A helical minibinder against an SH3 type 3 domain protein from Acidaminococcus

The starting design was a 66-residue minibinder that rested its third and fourth helices against the strands and loops of its target, an SH3 type 3 domain protein from Acidaminococcus. All structures and outcomes here were computed rather than measured, so every effect on binding should be read as a prediction.

Target sequence: MMKKLGRILAALCCLLGLTFPMERKVEASAAGTIIGTEVRMRKGAGTDTEILGYFENGEKVEVLKSNVNEGRKWYEVSRKDGTLGWVAGEYCRVPEGSLIPSVARLEDRKGRITGTEVRMRSDPNQNGDVLDYFTKGEIVTILDAADGGGLHWTKVQRENGDIGWVASAYCEEL

Starting binder sequence: QESLLEQVQRYVEARDYDKAGEVAVEFLRQSKSDKEALNKAYAQLGAVFKDHPEELIQASDRFEDE

Modelled complex:
């Protein structure tokens, strides 16, 4: 059972460099300013990802995460309206000394469904509604994990965009 | 007197997953009318089936289909 209790927000010392990339110790976002016109907002940290829209020059954003890909830094940012997207780092100025977690691109966390007619659920437990069924071999994007009902659960997004929970025993991370 | 949960554990240790599943379904039936009790029952079965999650999932699916 995976338990979806408490991603506990713990403020700990800033002394330890080895824990610096640990996202749980740094919950604060950094301020960012978009530099340039028609700067692309993307689904992921790379030019091979979908363009979701465009930023305005001088637009203020909240910088949440970073990734290095294609020999350049990328930032995941939140617009004032809450819209999330990625931007190439040369177009997003972040104050020197800002603490931004380095993470893998979300689209790189893939899983394969290993069972036949495996249930997709609304919650990470057996009491959640059955929303649909996966096909054996189906490729999904892994979003989260939790415990419930004595099992481990993986939150996934299907290629069609549907989101739900699957028992982790039936989801192999690739 | 051996409880249903102790019986499930004995069958899991013996690798008799068919019988373990049958007893697990009976254990879940005892909690059917109360979601809090059912969640607790699942957590208890999780500890028993910890290295065999697929067997618990199969028993849970059978119980849900009743």
């Amino acid at each position: 059972m995976m338990k979806k209790l408490g991603r506990i927000l713990a403020a700990l010392c800033c002394l330890l460099g080895l824990t610096f990339p640990m996202e749980r110790k740094v919950e604060a976002s950094a301020a960012g300013t978009i530099i340039g016109t028609e700067v692309r907002m993307r689904k992921g940290a790379g030019t091979d990802t979908e363009i979701l829209g465009y930023f305005e020059n001088g637009e203020k954003v909240e910088v949440l995460k970073s990734n290095v890909n294609e020999g350049r830094k990328w930032y995941e940012v939140s617009r004032k309206d809450g819209t999330l997207g990625w931007v190439a780092g040369e177009y997003c100025r972040v104050p020197e000394g800002s603490l931004i977690p380095s993470v893998a691109r979300l689209e790189d966390r893939k899983g394969r469904i290993t069972g036949t007619e495996v249930r997709m659920r609304s919650d990470p437990n057996q009491n959640g509604d059955v929303l649909d069924y996966f096909t054996k071999g189906e490729i999904v994007t892994i979003l989260d994990a939790a415990d419930g009902g004595g099992l481990h659960w993986t939150k996934v997004q299907r290629e069609n965009g549907d989101i739900g929970w699957v028992a982790s025993a039936y989801c192999e991370e690739l | 007197q051996e409880s249903l949960l102790e019986q499930v554990q004995r069958y899991v240790e013996a690798r008799d997953y068919d019988k373990a599943g049958e007893v697990a379904v009976e254990f879940l039936r005892q909690s059917k009318s109360d979601k809090e009790a059912l969640n607790k029952a699942y957590a208890q079965l999780g500890a028993v089936f910890k290295d065999h999650p697929e067997e618990l999932i199969q028993a849970s699916d059978r119980f849900e289909d009743e």

From helix 3 of the binder, Asn39 hydrogen-bonded to the target's Asn127, and Tyr42 lay against the target's Gln126 and Gly149. Helix 4 supplied the rest. Its Pro53, Glu54, Leu56 and Ile57 covered a largely nonpolar target patch made of Leu151, Ala167, Ala169 and Tyr170. Farther along, the binder's Asp61, Glu64 and Asp65 formed salt bridges with the target's Arg119, and Glu64 also reached Arg121. Every substitution below was made in the binder, and each variant was built on and compared with the running best, initially the starting design.

The first variant combined Glu64→Tyr with Asp65→Lys, and the modelled interface deteriorated sharply. No reliable binding pose emerged. Both original side chains had paired with the target's Arg119, and Glu64 with Arg121 too. Tyrosine removed one negative charge and lysine reversed the other, which probably left this end of helix 4 poorly matched to the arginines, though the blame could not be divided.

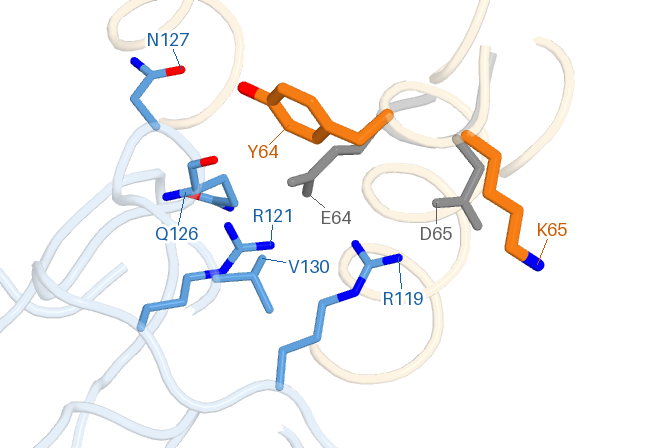
Glu64→Tyr and Asp65→Lys laid onto the earlier pose near Arg119 and Arg121, with old side chains gray, new ones orange and target residues blue. Each close-up shows one of several predicted models, with close polar atoms joined by dashes; a bond that most other predictions lack is treated as absent in the text.

Tyr42→Leu, on helix 3, underperformed in silico. Leucine still lay against the target's Gln126 and Gly149, so the contact partners alone did not explain the loss. A flat aromatic ring may have covered these loop residues better than a shorter, branched side chain could.

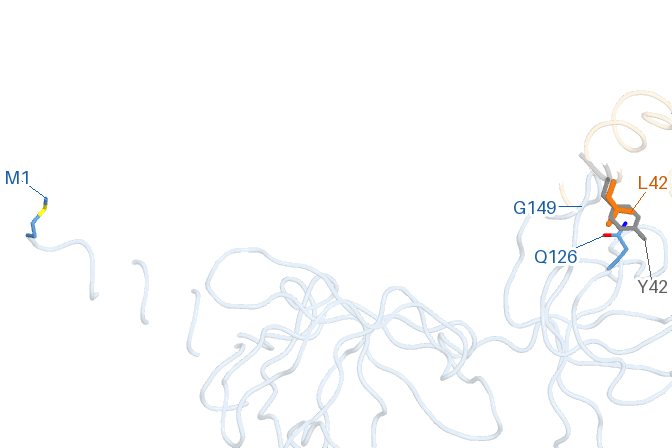
Tyr42→Leu beside the target's Gln126 and Gly149.

Asp61→Ser was predicted to destabilize the complex severely. The aspartate had both leaned on the target's Arg119 and formed a salt bridge with it, whereas the serine variant could not be placed with confidence. Serine is small and neutral, and the remaining acidic residues apparently could not make up for the missing carboxylate.

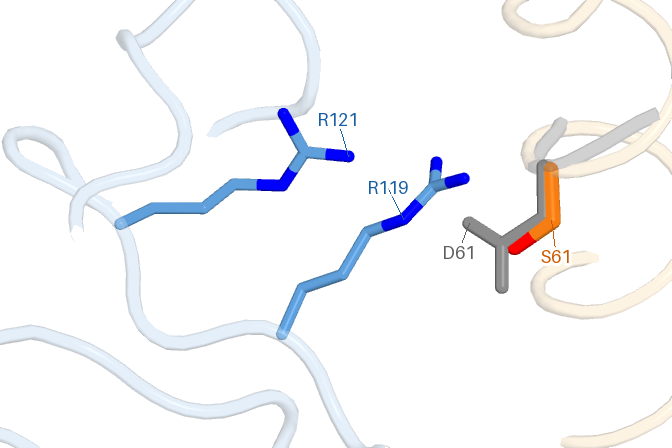
Asp61→Ser laid onto the earlier pose, with the target's Arg119 and Arg121.

The pairing of Glu64→Arg and Asp65→Val was computed to be highly unfavorable. In place of the salt bridges to the target's Arg119 and Arg121, it offered a positive charge and a nonpolar group, and it yielded no dependable pose. Charge repulsion and lost ion pairs were both plausible causes, as was valine's modest tendency to form helices.

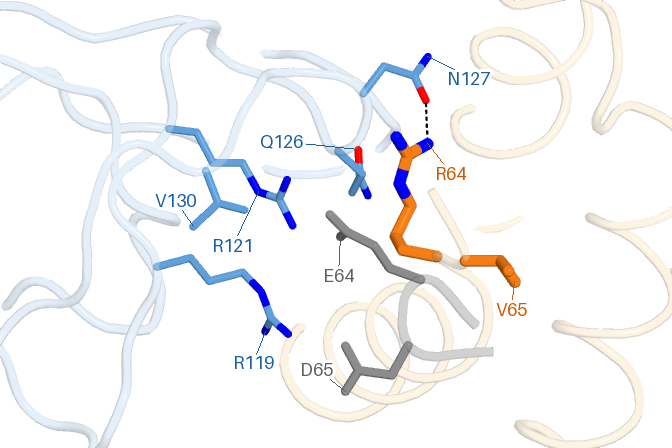
Glu64→Arg and Asp65→Val near the target's Arg119 and Arg121.

With Lys40→Arg and Ala43→Glu together, the modelled interface improved. Position 40 made no persistent target contact as either lysine or arginine. Ala43 had only grazed the target's Gly149 and Gly150, while glutamate hydrogen-bonded to the backbone of both and rested against Gly149. The binder's Glu64 also gained packing against Arg119. Glycine leaves its backbone accessible, so a carboxylate is a natural partner for such a loop. That made Glu43 the likelier contributor, although neither substitution was tested alone. Both were carried forward in the new running best.

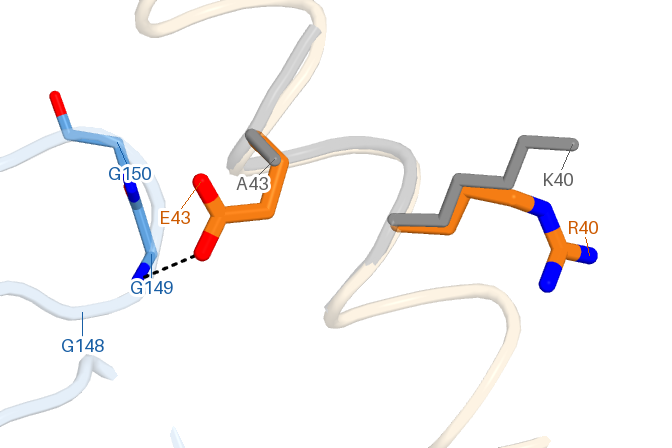
Ala43→Glu and Lys40→Arg, with the target's Gly148, Gly149 and Gly150.

Tyr42→Phe underperformed the new running best in silico. Phenylalanine kept the ring and its packing against the target's Gln126 and Gly149, and lacked only the hydroxyl. That group therefore seemed to matter, although no specific hydrogen bond was identified to explain why.

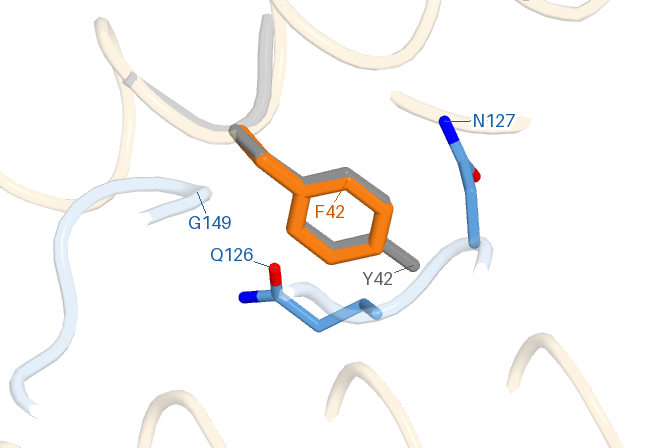
Tyr42→Phe beside the target's Gln126, Asn127 and Gly149.

Introducing Leu56→Phe and Ser60→Ile into helix 4 was predicted to destabilize the complex greatly. Leu56 had sat against the target's Leu151, and Ser60 had just brushed Arg119 and Gln126. With both enlarged, the binder found no convincing pose. Crowding was a reasonable guess, but this variant alone could not show which side chain was responsible.

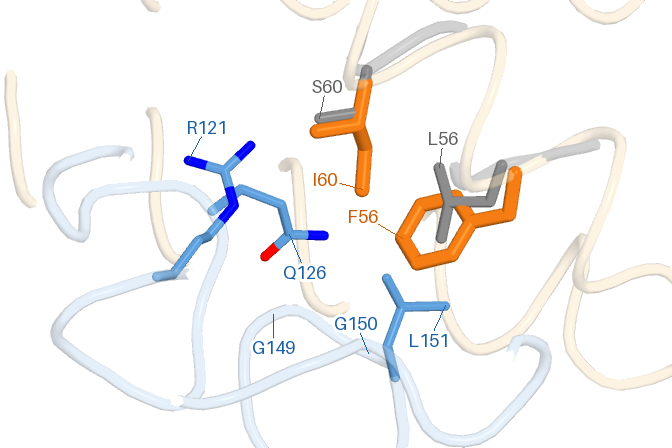
Leu56→Phe and Ser60→Ile laid onto the earlier pose, near the target's Gln126 and Leu151.

Ser60→Ile by itself outperformed the running best in silico by a wide margin. Isoleucine made only light contact with the target's Gln126 and Leu151, where serine had brushed Arg119 and Gln126, and the binder's Glu64 lost its extra packing against Arg119. These small shifts did not account for so large a gain. Possibly a medium-sized nonpolar side chain extended the hydrophobic surface around Leu151 without crowding it. The result also pointed to Phe56 as the problem in the preceding pair, at least alongside Ile60. Ile60 joined Arg40 and Glu43 in the running best.

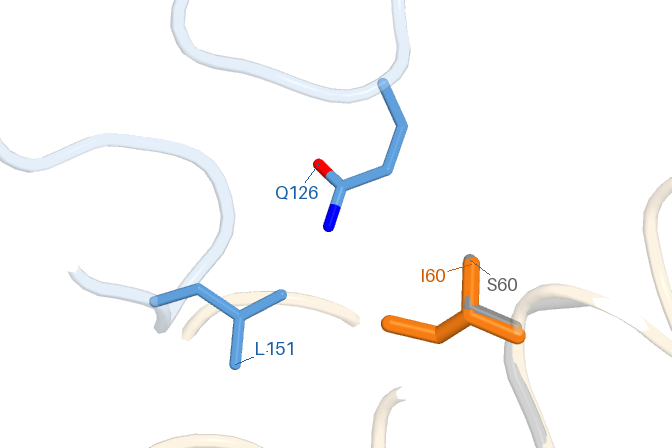
Ser60→Ile with the target's Gln126 and Leu151.

At the same position, Ile60→Tyr made the modelled interface deteriorate markedly. Yet tyrosine packed more fully against the target's Gln126 and Leu151 than isoleucine had, and added a hydrogen bond to the backbone of Gly149. The contacts thus did not explain the outcome, although fitting the large ring may have disturbed the seating of the helices. More contact did not guarantee a better prediction.

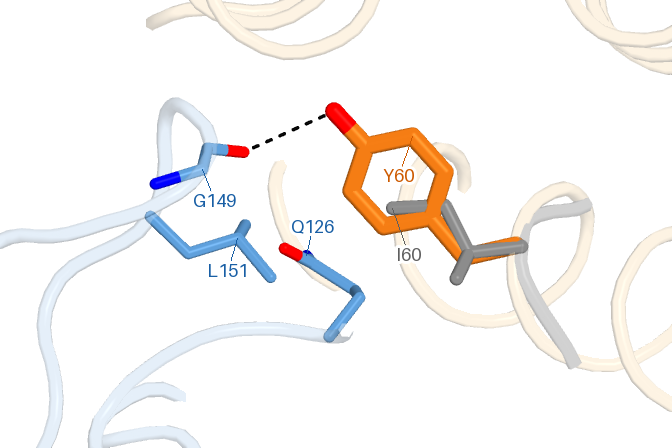
Ile60→Tyr among the target's Gln126, Gly149 and Leu151.

Pro53→Asn was computed to be strongly unfavorable. Proline had rested on the target's Ala169, and without it the binder's placement became uncertain. Its compact nonpolar ring probably suited alanine's methyl group better than a polar amide did. Proline also restricts the backbone and may have helped define the start of helix 4.

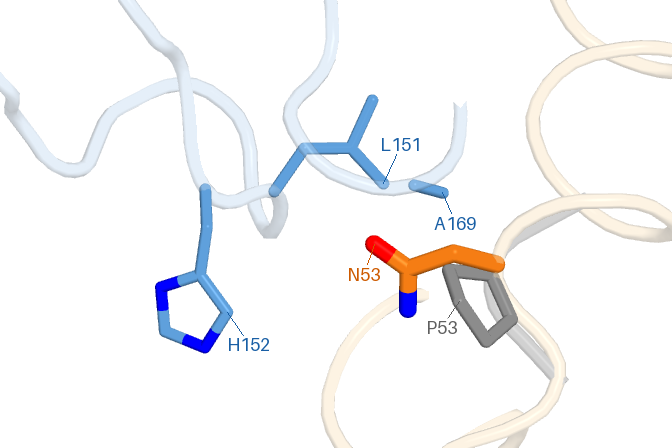
Pro53→Asn laid onto the earlier pose, with the target's Leu151, His152 and Ala169.

Tyr42→His underperformed badly in silico. Histidine stayed against the target's Gln126 but no longer reached Gly149. Elsewhere, the binder's Asp61 lost a salt bridge to Arg121 that it had acquired in the running best. The smaller, more polar ring apparently failed to span the two loops, and the effect may have spread to helix 4.

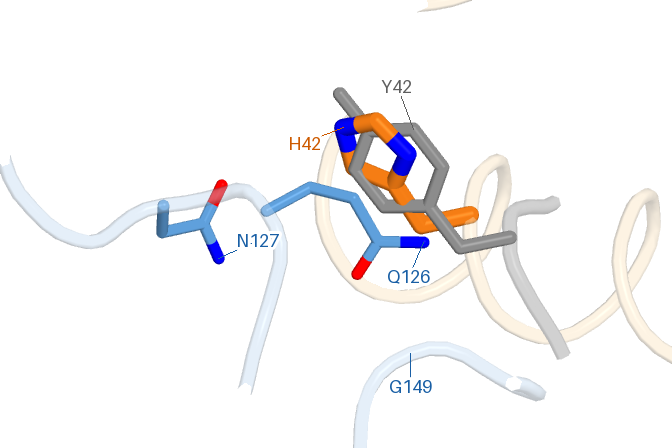
Tyr42→His beside the target's Gln126, Asn127 and Gly149.

For Glu64→Ile, the prediction was a heavily destabilized complex. Glutamate had bridged to the target's Arg119 and Arg121, which a hydrocarbon side chain cannot do, and no trustworthy pose remained. Because Asp65 was left intact this time, the variant showed that replacing Glu64 was enough to cause a large predicted loss.

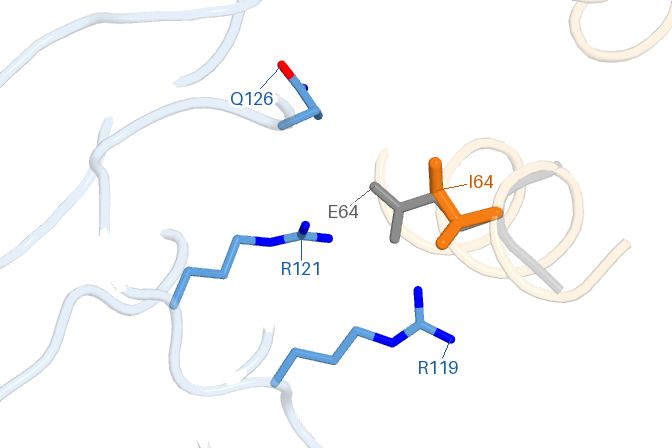
Glu64→Ile laid onto the earlier pose, near the target's Arg119, Arg121 and Gln126.

When Glu43→Asp was combined with Glu64→Tyr, the modelled interface deteriorated steeply, leaving no well-defined pose. One substitution shortened the side chain that hydrogen-bonded to the target's Gly149 backbone, and the other removed the charge that paired with Arg119 and Arg121. The earlier results at position 64 cast suspicion on the tyrosine, but this pair did not isolate it.

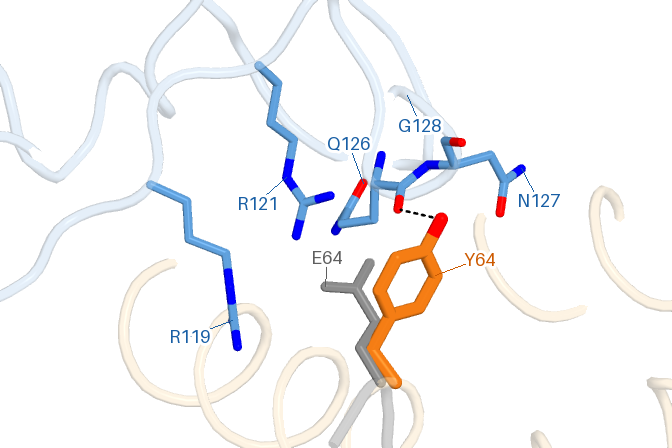
Glu64→Tyr near the target's Arg119, Arg121 and Gln126.

Tyr42→Glu was computed to be very unfavorable. The ring that had lain across the target's Gln126 and Gly149 gave way to a flexible, charged side chain, and the model could not settle on a binding arrangement. Although glutamate was accommodated next door at position 43, position 42 seemed to need a broad packing surface.

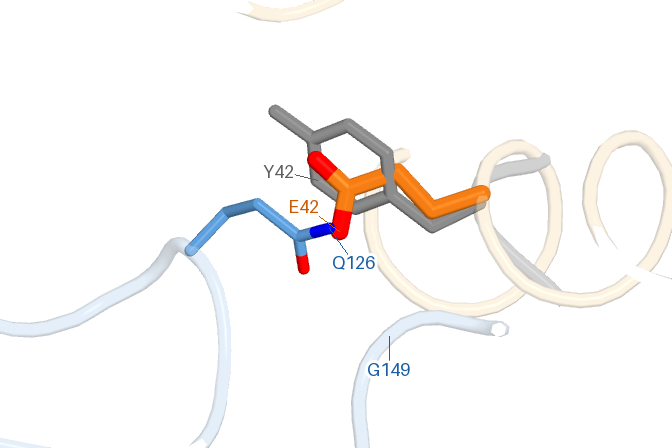
Tyr42→Glu laid onto the earlier pose, with the target's Gln126 and Gly149.

Glu43→Asp alone left the modelled interface about as good as before. In the running best, glutamate packed against the target's Gly149 and hydrogen-bonded to its backbone, whereas aspartate bonded to the backbone of Gly150 instead. The loop evidently offered a partner for either length of acidic side chain. This placed the earlier loss with Asp43 and Tyr64 mainly on the tyrosine. The running best kept Glu43.

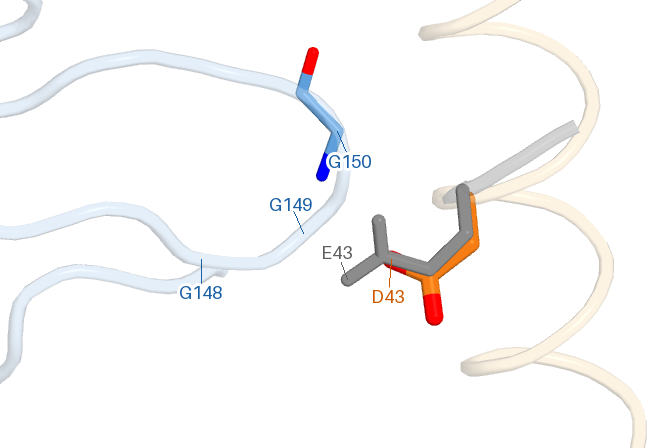
Glu43→Asp beside the target's Gly148, Gly149 and Gly150.

A variant carrying Asn39→Gly and Tyr42→Ile fell far short of the running best in silico and had no credible pose. Glycine removed the side chain that hydrogen-bonded to the target's Asn127 and may have loosened helix 3, while isoleucine replaced the ring lying on Gln126 and Gly149. Every other replacement of Tyr42 had been unfavorable, so the separate cost of losing Asn39 remained unknown.

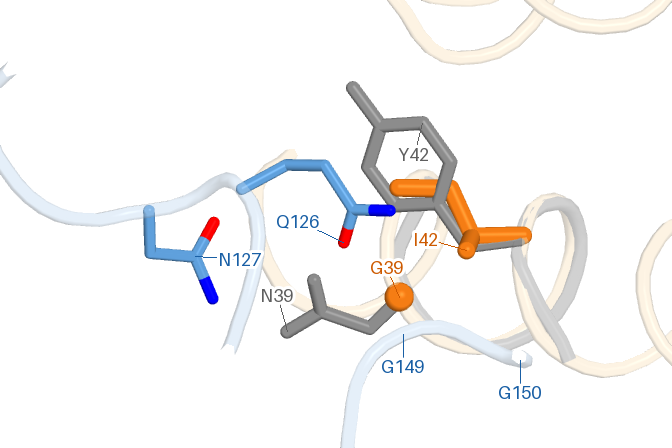
Asn39→Gly and Tyr42→Ile laid onto the earlier pose, near the target's Gln126, Asn127 and Gly149.

The best design overall carried Lys40→Arg, Ala43→Glu and Ser60→Ile. It far outperformed the starting design in silico, and its interface was predicted with confidence.

Final binder sequence: QESLLEQVQRYVEARDYDKAGEVAVEFLRQSKSDKEALNRAYEQLGAVFKDHPEELIQAIDRFEDE

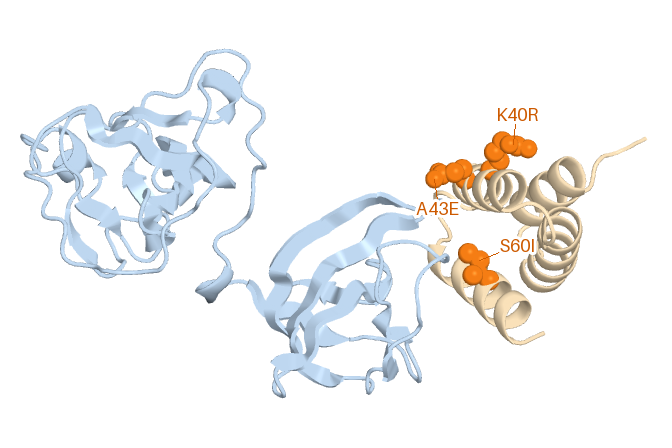
The whole final complex, with the target pale blue, the binder pale orange and the side chains that differ from the start as orange spheres.

Taken together, the predictions favored acidic side chains on helix 4 facing the target's Arg119 and Arg121. The binder's Asp61 and Glu64 each mattered individually, while Asp65 was only ever changed along with Glu64. Every variant that removed negative charge here fared much worse. On helix 3, the models favored tyrosine at position 42 against the target's Gln126 and Gly149 over every alternative tried, even phenylalanine. At position 43, glutamate or aspartate served about equally well against the backbone of the target's glycine loop. Asn39 kept its hydrogen bond to the target's Asn127, though neither it nor Arg40 was assessed alone.

Around the target's Leu151 and Ala169, the predictions favored nonpolar side chains of moderate size: proline at binder position 53, leucine at 56 and isoleucine at 60. Glu54 and Ile57 also packed on this patch, both touching the target's Tyr170, but were never varied. The computed results argued against polar asparagine at 53, small serine or bulky tyrosine at 60, and phenylalanine at 56 next to Ile60.